# Fitting an antibody around a helical lysine

One lysine on a target helix meets both antibody chains, its charge paired with acidic side chains and its stem resting against leucines. The target is a PAS domain S-box protein from *Pseudomonas viridiflava*.

Target sequence: LQLSEEKFAKAFHASPDGLTISRVRDGVILEVNEGFSRITGYTEKQCLERSTLDLGIWADLSERQAVIEHIKRHGSVHEFRTRIRGSEGNIRLCELSAHPVLIDGEGCLLTISRDVT

Starting antibody Fv: VH: DVQLQESGPSLVKPSQTLSLTCSVTGDSVTSDGWSWIRKFPGNRLEYMGFVLPGGFLVYNPSLKSRISITRDTSKNQYYLDLNSVTTEDTATYYCANSDLDYWGQGTLVTVSA VL: DIVLTQSPATLSVTPGNSVSLSCRASQSTSGDLHWYQQKSHESPRLLIKYASTLESGIPSRFSGSGSGTDFTLSINSVETEDFGMYFCQQEKDLDLTFGGGTKLEIK

Predicted structure:
């Protein structure tokens, strides 16, 4: 169990892409990696217990709407181009992928953001 | 041209399992997400849960211990099982797609001794 | 969890008059608020998505407005076919809740 948790943490935090794990029920961010903080400018403490909607990182809410609708229709989303607004107002073009996963009996969404600016 | 039709018993006794079927035509049950919603006497609507393409399930937390949603791709159907019902589960049950823009006609289920 | 409070519970109107139905959310939905109509013996029908986007086939006398926590469905010149129940619904990150409904009835 400890080894499995260590392997996950290393893979999650070593990724060059921005990763989050959020709870499906309310969108609350449970985990972020350094890549996500680099892309958005928000620290882990600023992200945890808040949603991406609360953080205001969606530059265009219609893109968020499209992502959610795609997940509901297709079960996931792959390499969706979207604009992310950082903490200083800067815009980055990202490819976003999102996959539902079950973690400790809780429905979660693993989101991967790759900066392609 | 997607059509949904609920079927199942109209009367269920307390403590039993309520089991309903939704038949889907005009789309594959695996190519969209599918939902169950119920309307209580007094017109209150409650979202019960859905299944995404790929089989991922999201349940209303108030029902999580009692609800099961499953699919049968060979019959192009999906199902609701609600365990341990009480008279408070008396409602009209609807199936719908995950965006709630296609709805079945609804089926009234009465829970009574 | 987001609680949606609709008011009034019942609204009586003479056909030809205009009405507004209120939906208040316990926390911000950021426009993930939709409106449905349900007439007697029918299934709910989607009228408006994302607070203000009118669905195809819905008469232009229906409109939606609002943001944050306060949302309004407006019906200009109510017609006899408009009587029934109206529900707001939110969906934040795949979690869905409905308001308690407003019954629109003839005066």
């Amino acid at each position: 169990l400890q080894l499995s948790e260590e392997k996950f943490a290393k893979a999650f935090h070593a990724s060059p892409d921005g990763l989050t794990i959020s709870r499906v029920r309310d969108g609350v961010i449970l985990e972020v990696n350094e890549g996500f903080s680099r892309i958005t400018g928000y620290t882990e403490k600023q992200c945890l217990e808040r949603s991406t909607l609360d953080l205001g990182i969606w530059a265009d809410l219609s893109e968020r709407q499209a992502v959610i609708e795609h997940i509901k229709r297709h079960g996931s989303v792959h390499e969706f181009r979207t604009r992310i607004r950082g903490s200083e107002g800067n815009i980055r073009l990202c490819e976003l992928s999102a996959h539902p996963v079950l973690i400790d009996g809780e429905g979660c969404l693993l989101t991967i953001s790759r900066d392609v600016t | 041209d997607v059509q949904l039709q609920e079927s199942g018993p109209s009367l269920v006794k307390p403590s039993q399992t309520l089991s309903l079927t939704c038949s889907v035509t005009g789309d594959s049950v695996t190519s969209d997400g599918w939902s169950w919603i119920r309307k209580f006497p007094g017109n209150r609507l409650e979202y019960m849960g859905f299944v995404l393409p790929g089989g991922f399930l999201v349940y209303n937390p108030s029902l999580k211990s009692r609800i099961s949603i499953t699919r049968d791709t060979s019959k192009n159907q999906y199902y609701l099982d609600l365990n341990s019902v009480t008279t408070e589960d008396t409602a009209t049950y609807y199936c719908a797609n995950s965006d709630l823009d296609y709805w079945g006609q609804g089926t009234l289920v009465t829970v009574s001794a | 969890d987001i609680v949606l409070t609709q008011s009034p519970a019942t609204l009586s109107v003479t056909p030809g008059n205009s009405v507004s139905l209120s939906c208040r959310a316990s926390q911000s939905t950021s426009g993930d608020l939709h409106w449905y109509q349900q007439k007697s013996h029918e299934s709910p029908r989607l009228l408006i998505k994302y607070a203000s986007t009118l669905e195809s086939g819905i008469p232009s006398r229906f409109s939606g407005s609002g943001s944050g926590t306060d949302f309004t469905l407006s019906i200009n010149s109510v017609e006899t076919e408009d009587f029934g129940m109206y529900f707001c619904q939110q969906e934040k990150d795949l979690d869905l809740t409905f308001g308690g409904g407003t019954k629109l009835e003839i005066k």

Numbering is sequential along each chain. Antibody residues are marked heavy-chain or light-chain; all others, like that lysine, Lys72, are the target's. Structures and outcomes alike come from computational predictions of the interface, not measurements. Each trial edits the best design so far, the parent sequence.

## Trial 1

What happens with asparagine in place of heavy-chain Phe56, leucine in place of light-chain Ser30 and phenylalanine in place of light-chain Asp93? Predicted affinity is essentially unchanged, so the parent sequence stays. The new phenylalanine reaches Val24, Ile68 and Leu109, perhaps offsetting aspartate's lost salt bridge to Arg64 and the heavy chain's retreat from Val101 and Gly107.

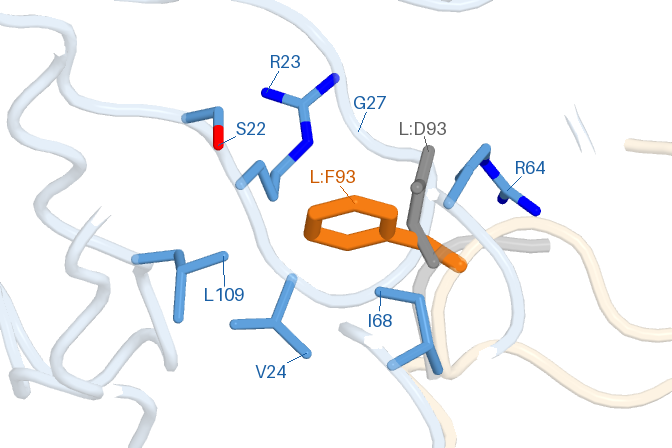
Phenylalanine (orange) in place of light-chain Asp93 (gray), with target Val24, Arg64, Ile68 and Leu109 (blue). These views use one predicted model apiece and draw its polar contacts as dashes; the text follows the consensus of the predictions, so the two can differ.

## Trial 2

What about leucine in place of heavy-chain Val58 and asparagine in place of light-chain Asp93? Predicted binding is stronger, and both carry forward. Leucine still touches Val24. Asparagine trades the Arg64 salt bridge for a hydrogen bond and also bonds to Asp26's backbone. Either edit could be responsible.

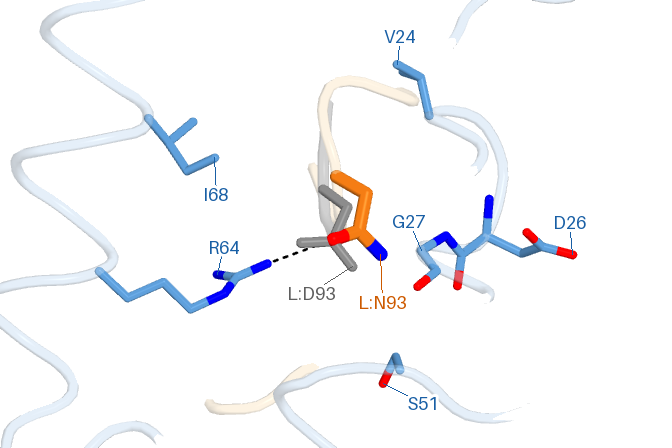
Asparagine in place of light-chain Asp93, near target Asp26 and Arg64.

## Trial 3

How do methionine in place of heavy-chain Leu52, glutamate in place of heavy-chain Ser98 and valine in place of light-chain Tyr50 fare? The calculation strongly disfavors them. The original heavy-chain residues touch Lys72, while tyrosine hydrogen-bonds to Glu69, which valine's side chain cannot do. The variant cannot be placed reliably, leaving the cause uncertain.

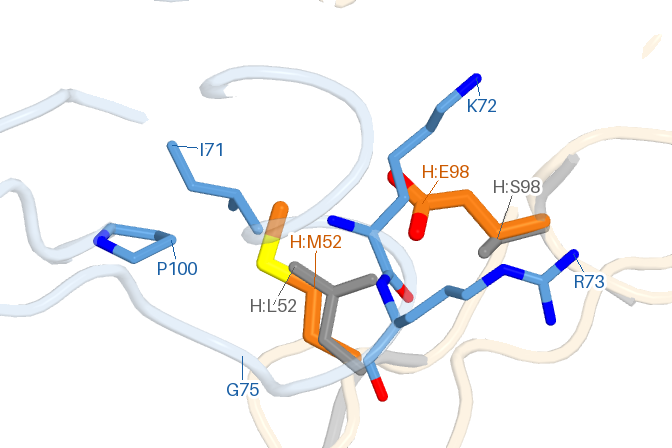
Methionine and glutamate in place of heavy-chain Leu52 and Ser98, overlaid on the parent's pose near target Lys72.

## Trial 4

What follows from glutamine in place of heavy-chain Ser98 and tryptophan in place of heavy-chain Asp99? Predicted affinity is lower. Tryptophan lies against Lys72 and Arg73 but cannot replace aspartate's salt bridges, and hydrogen bonds to Lys72's backbone disappear. Bulk seems a poor substitute for polar pairing here.

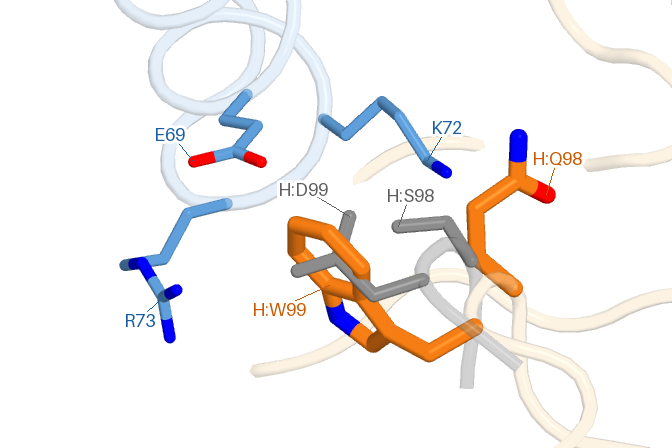
Glutamine and tryptophan in place of heavy-chain Ser98 and Asp99, near target Lys72 and Arg73.

## Trial 5

And leucine in place of light-chain Lys92? The predicted effect is positive, and leucine is kept. Where lysine only grazes the target, leucine nestles against Leu53 and Arg64, its backbone hydrogen-bonding to the latter. A neutral, nonpolar side chain plausibly suits these hydrophobic and positively charged neighbors better.

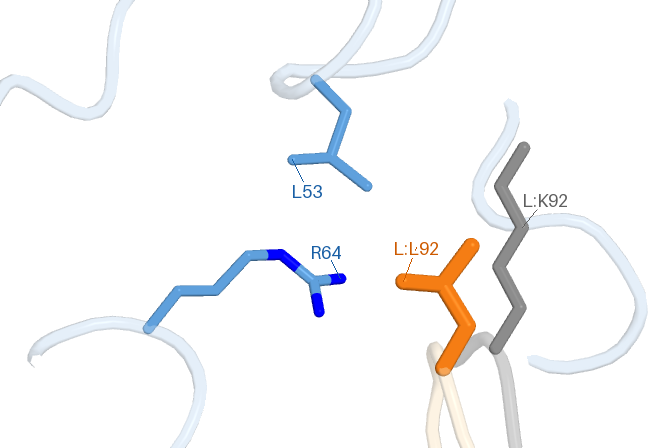
Leucine in place of light-chain Lys92, near target Leu53 and Arg64.

## Trial 6

What of tryptophan in place of heavy-chain Leu52, tyrosine in place of heavy-chain Phe56 and leucine in place of light-chain Ser28? Predicted binding is much weaker. Tryptophan bonds to the backbone of Ile71 and Lys72, but tyrosine loses phenylalanine's hold on Pro100, Val101 and Leu102, possibly through crowding. The light-chain position remains peripheral.

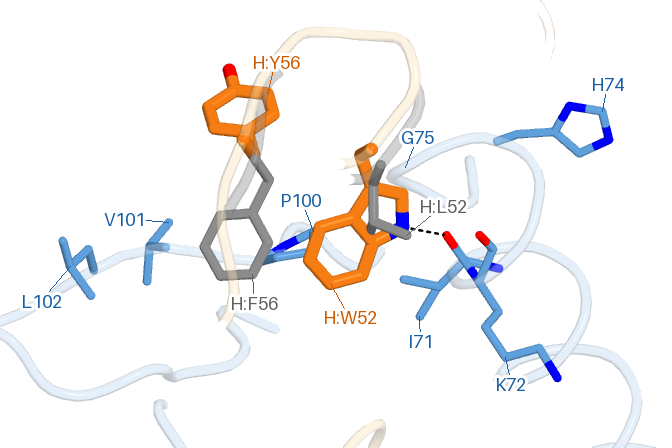
Tryptophan and tyrosine in place of heavy-chain Leu52 and Phe56, near target Ile71 and Pro100.

## Trial 7

What would you expect from glutamine in place of heavy-chain Pro53 and arginine in place of light-chain Gln27? The predicted effect is negative. Arginine gains a salt bridge to Asp54, but glutamine touches only His74, whereas proline spans Arg73 through Gly75. Proline's compact ring may fit this helix end better.

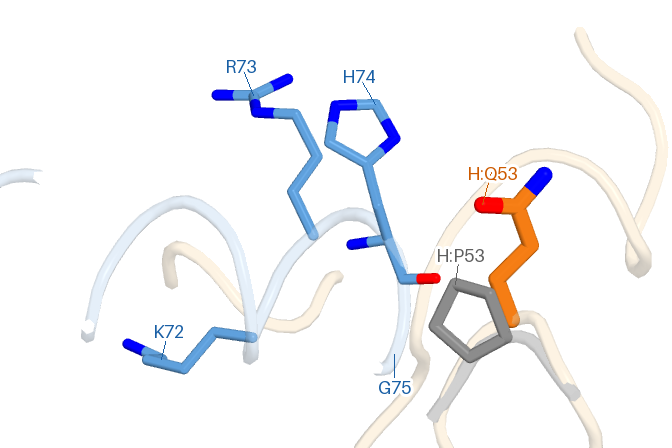
Glutamine in place of heavy-chain Pro53, near target Arg73, His74 and Gly75.

## Trial 8

How about tyrosine in place of heavy-chain Phe56, phenylalanine in place of heavy-chain Asp101 and asparagine in place of light-chain Tyr50? Together they are expected to reduce affinity. Asparagine preserves the Glu69 hydrogen bond, but the new tyrosine misses Leu102 and phenylalanine forfeits the Arg73 salt bridge. Bridges to Lys72 and Arg64 also break elsewhere, so no single cause stands out.

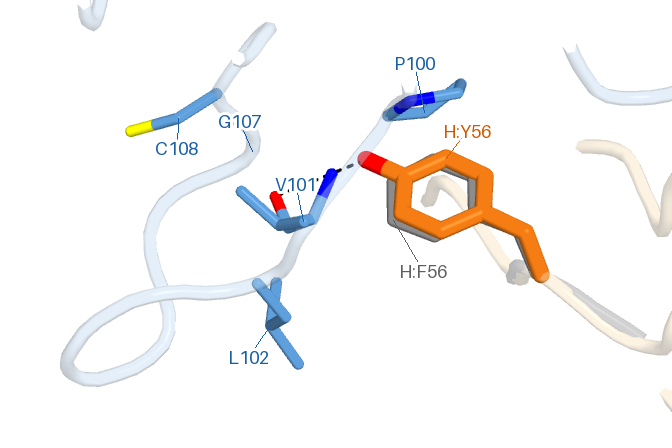
Tyrosine in place of heavy-chain Phe56, near target Pro100, Val101 and Leu102.

## Trial 9

What comes of arginine in place of heavy-chain Ser31 and glycine in place of heavy-chain Asp32? Predicted binding holds about steady, and neither is kept. Arginine, like serine, merely brushes Arg73. Heavy-chain salt bridges to Arg73 vanish, suggesting they are dispensable.

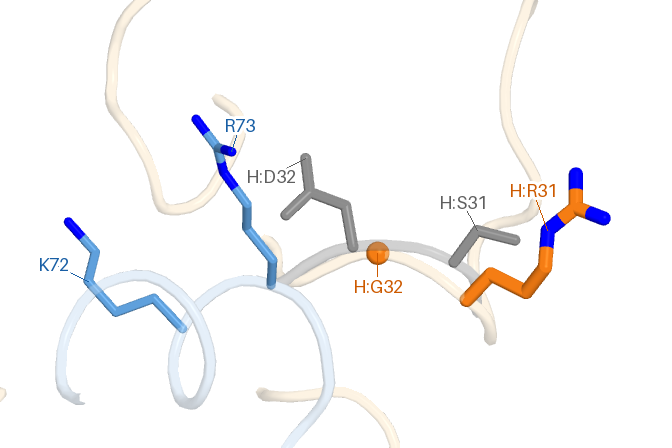
Arginine and glycine in place of heavy-chain Ser31 and Asp32, near target Arg73.

## Trial 10

Where do tyrosine in place of light-chain Ser30, phenylalanine in place of light-chain Leu94 and proline in place of light-chain Asp95 lead? Predicted affinity is higher, and all join the parent sequence. Tyrosine keeps the Leu53 contact and hydrogen-bonds to Asp54. Phenylalanine gives up leucine's nonpolar contacts but pairs backbones with Arg25, which proline scarcely reaches. Proline might stiffen the loop, though no edit is isolated.

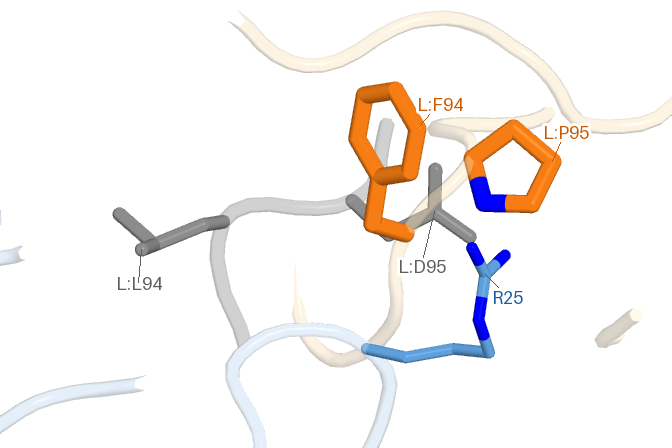
Phenylalanine and proline in place of light-chain Leu94 and Asp95, near target Arg25, with the earlier binder superimposed.

## Trial 11

What does proline in place of heavy-chain Phe56 do? Predicted affinity is far lower. This position's contacts with Pro100, Val101 and Gly107 disappear. Since asparagine keeps Pro100 and is tolerated alongside other edits in trial 1, the cost may reflect complete disengagement or proline's backbone constraint.

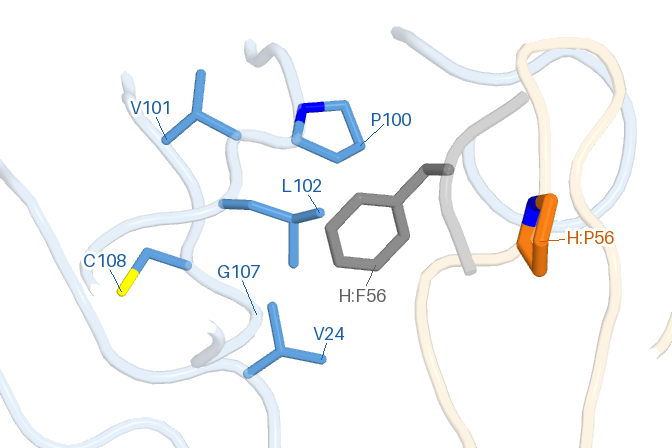
Proline in place of heavy-chain Phe56, near target Pro100, Val101 and Gly107.

## Trial 12

What results from serine in place of heavy-chain Leu58, glutamate in place of light-chain Tyr30 and arginine in place of light-chain Leu92? The predicted effect is strongly negative. Serine falls short of Val24, and glutamate puts negative charge beside Asp54. These costs probably outweigh arginine's new hydrogen bonds to Asp26 and Ser51.

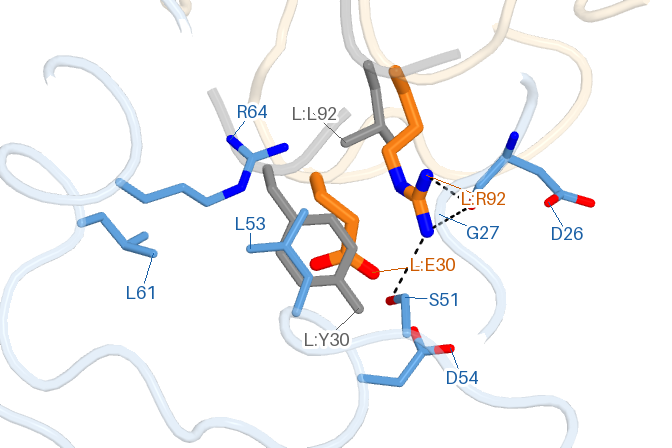
Glutamate and arginine in place of light-chain Tyr30 and Leu92, near target Asp26, Ser51 and Asp54.

## Trial 13

And asparagine in place of heavy-chain Pro53, with tyrosine in place of heavy-chain Phe56? Predicted binding is far weaker. Tyrosine keeps phenylalanine's contacts and adds Leu102, whereas asparagine retains only His74. Suspicion falls on losing proline, although a light-chain salt bridge to Arg64 also breaks.

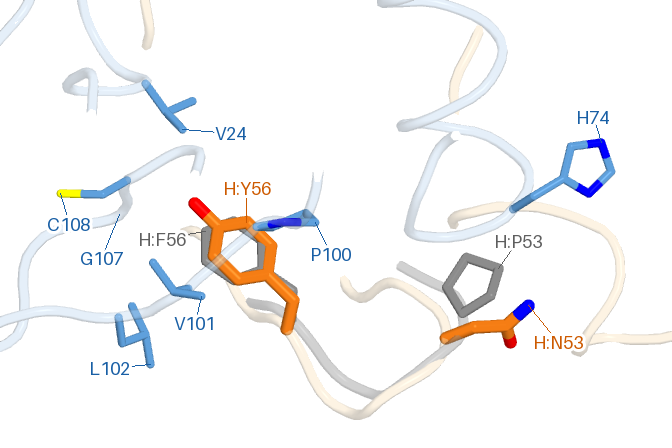
Asparagine and tyrosine in place of heavy-chain Pro53 and Phe56, near target His74 and Pro100.

## Trial 14

How does aspartate in place of light-chain Glu91 fare? The calculation shows no clear preference, so glutamate stays. The shorter acid still pairs with Lys72, suggesting some latitude in length.

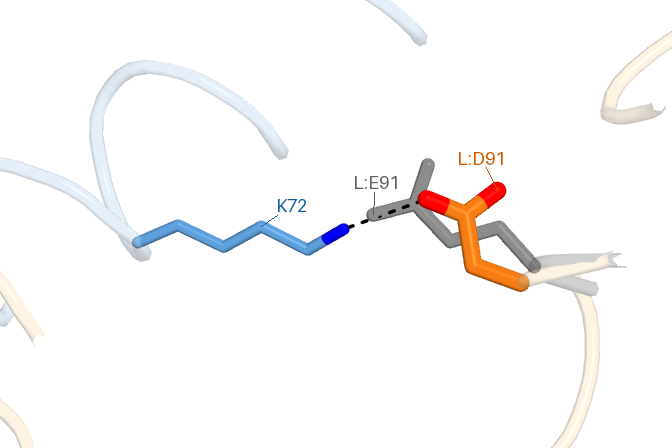
Aspartate in place of light-chain Glu91, near target Lys72.

## Trial 15

What about threonine in place of heavy-chain Asp32, glutamine in place of heavy-chain Pro53 and aspartate in place of heavy-chain Ser98? They are disfavored by the calculation. The new aspartate takes over the Arg73 salt bridge, but glutamine again touches only His74, and heavy-chain Gly33 loses its backbone bond to Lys72. Restoring charge apparently cannot restore fit.

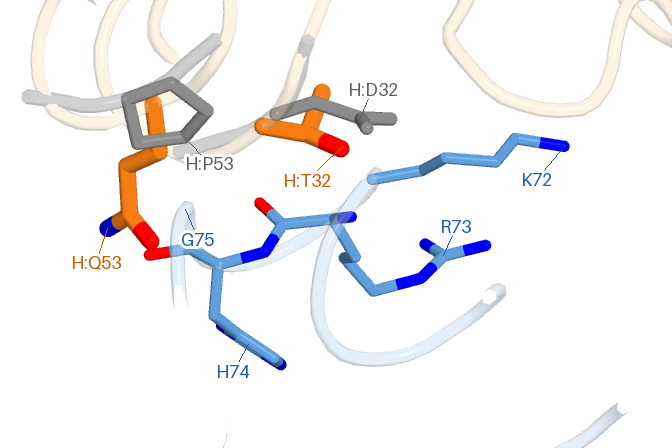
Threonine and glutamine in place of heavy-chain Asp32 and Pro53, near target Arg73 and His74.

## Trial 16

What happens with tyrosine in place of light-chain Asp32 and leucine in place of light-chain Asn93? Predicted affinity is about the same, and neither is kept. Tyrosine replaces the Arg64 salt bridge with a hydrogen bond and leans on Gln65, perhaps an even trade. Leucine maintains the Asp26 contact.

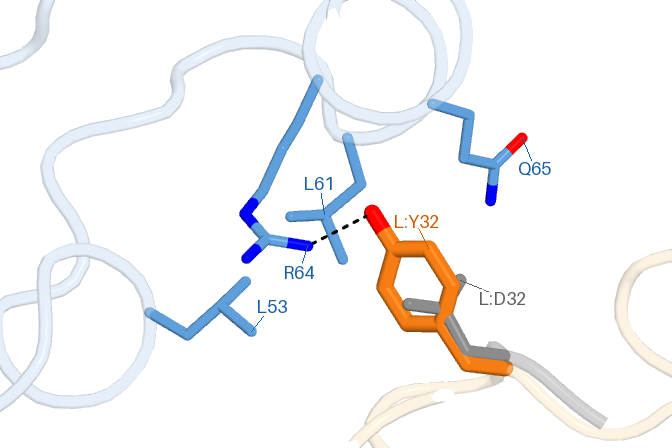
Tyrosine in place of light-chain Asp32, near target Arg64 and Gln65.

## What does this target want?

The best design emerges from trial 10, with far stronger predicted binding than the start. It carries heavy-chain Leu58 and light-chain Tyr30, Leu92, Asn93, Phe94 and Pro95.

Final sequence: VH: DVQLQESGPSLVKPSQTLSLTCSVTGDSVTSDGWSWIRKFPGNRLEYMGFVLPGGFLLYNPSLKSRISITRDTSKNQYYLDLNSVTTEDTATYYCANSDLDYWGQGTLVTVSA VL: DIVLTQSPATLSVTPGNSVSLSCRASQSTYGDLHWYQQKSHESPRLLIKYASTLESGIPSRFSGSGSGTDFTLSINSVETEDFGMYFCQQELNFPLTFGGGTKLEIK

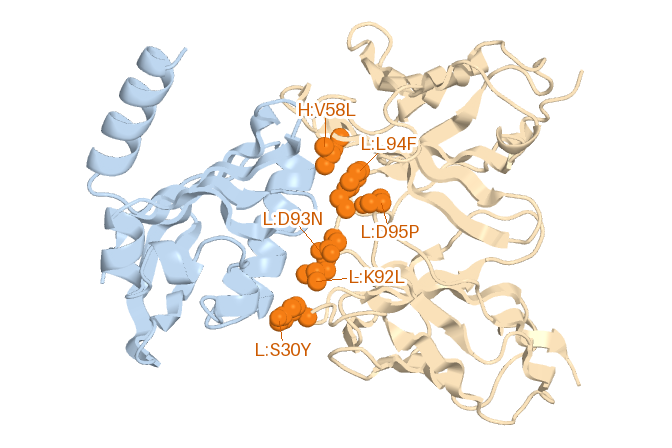
The final complex, target pale blue and binder pale orange, with side chains changed from the start as orange spheres.

The predictions favor surrounding Lys72 with acids at heavy-chain 99 and light-chain 91, a backbone partner in heavy-chain Gly33, and the modest bulk of heavy-chain Leu52 and Ser98. They also favor nonpolar heavy-chain contacts: proline at 53 against the helix end, phenylalanine at 56 over Pro100, and leucine at 58 beside Val24.

On the light chain, they favor tyrosines at 30 and 50 facing target Asp54 and Glu69, and leucine over lysine at 92, although its final contact is slight. Light-chain 93 appears permissive.

They discourage proline at heavy-chain 56 and, judging from combined edits, amides at heavy-chain 53, tryptophans around Lys72 and negative charge beside Asp54.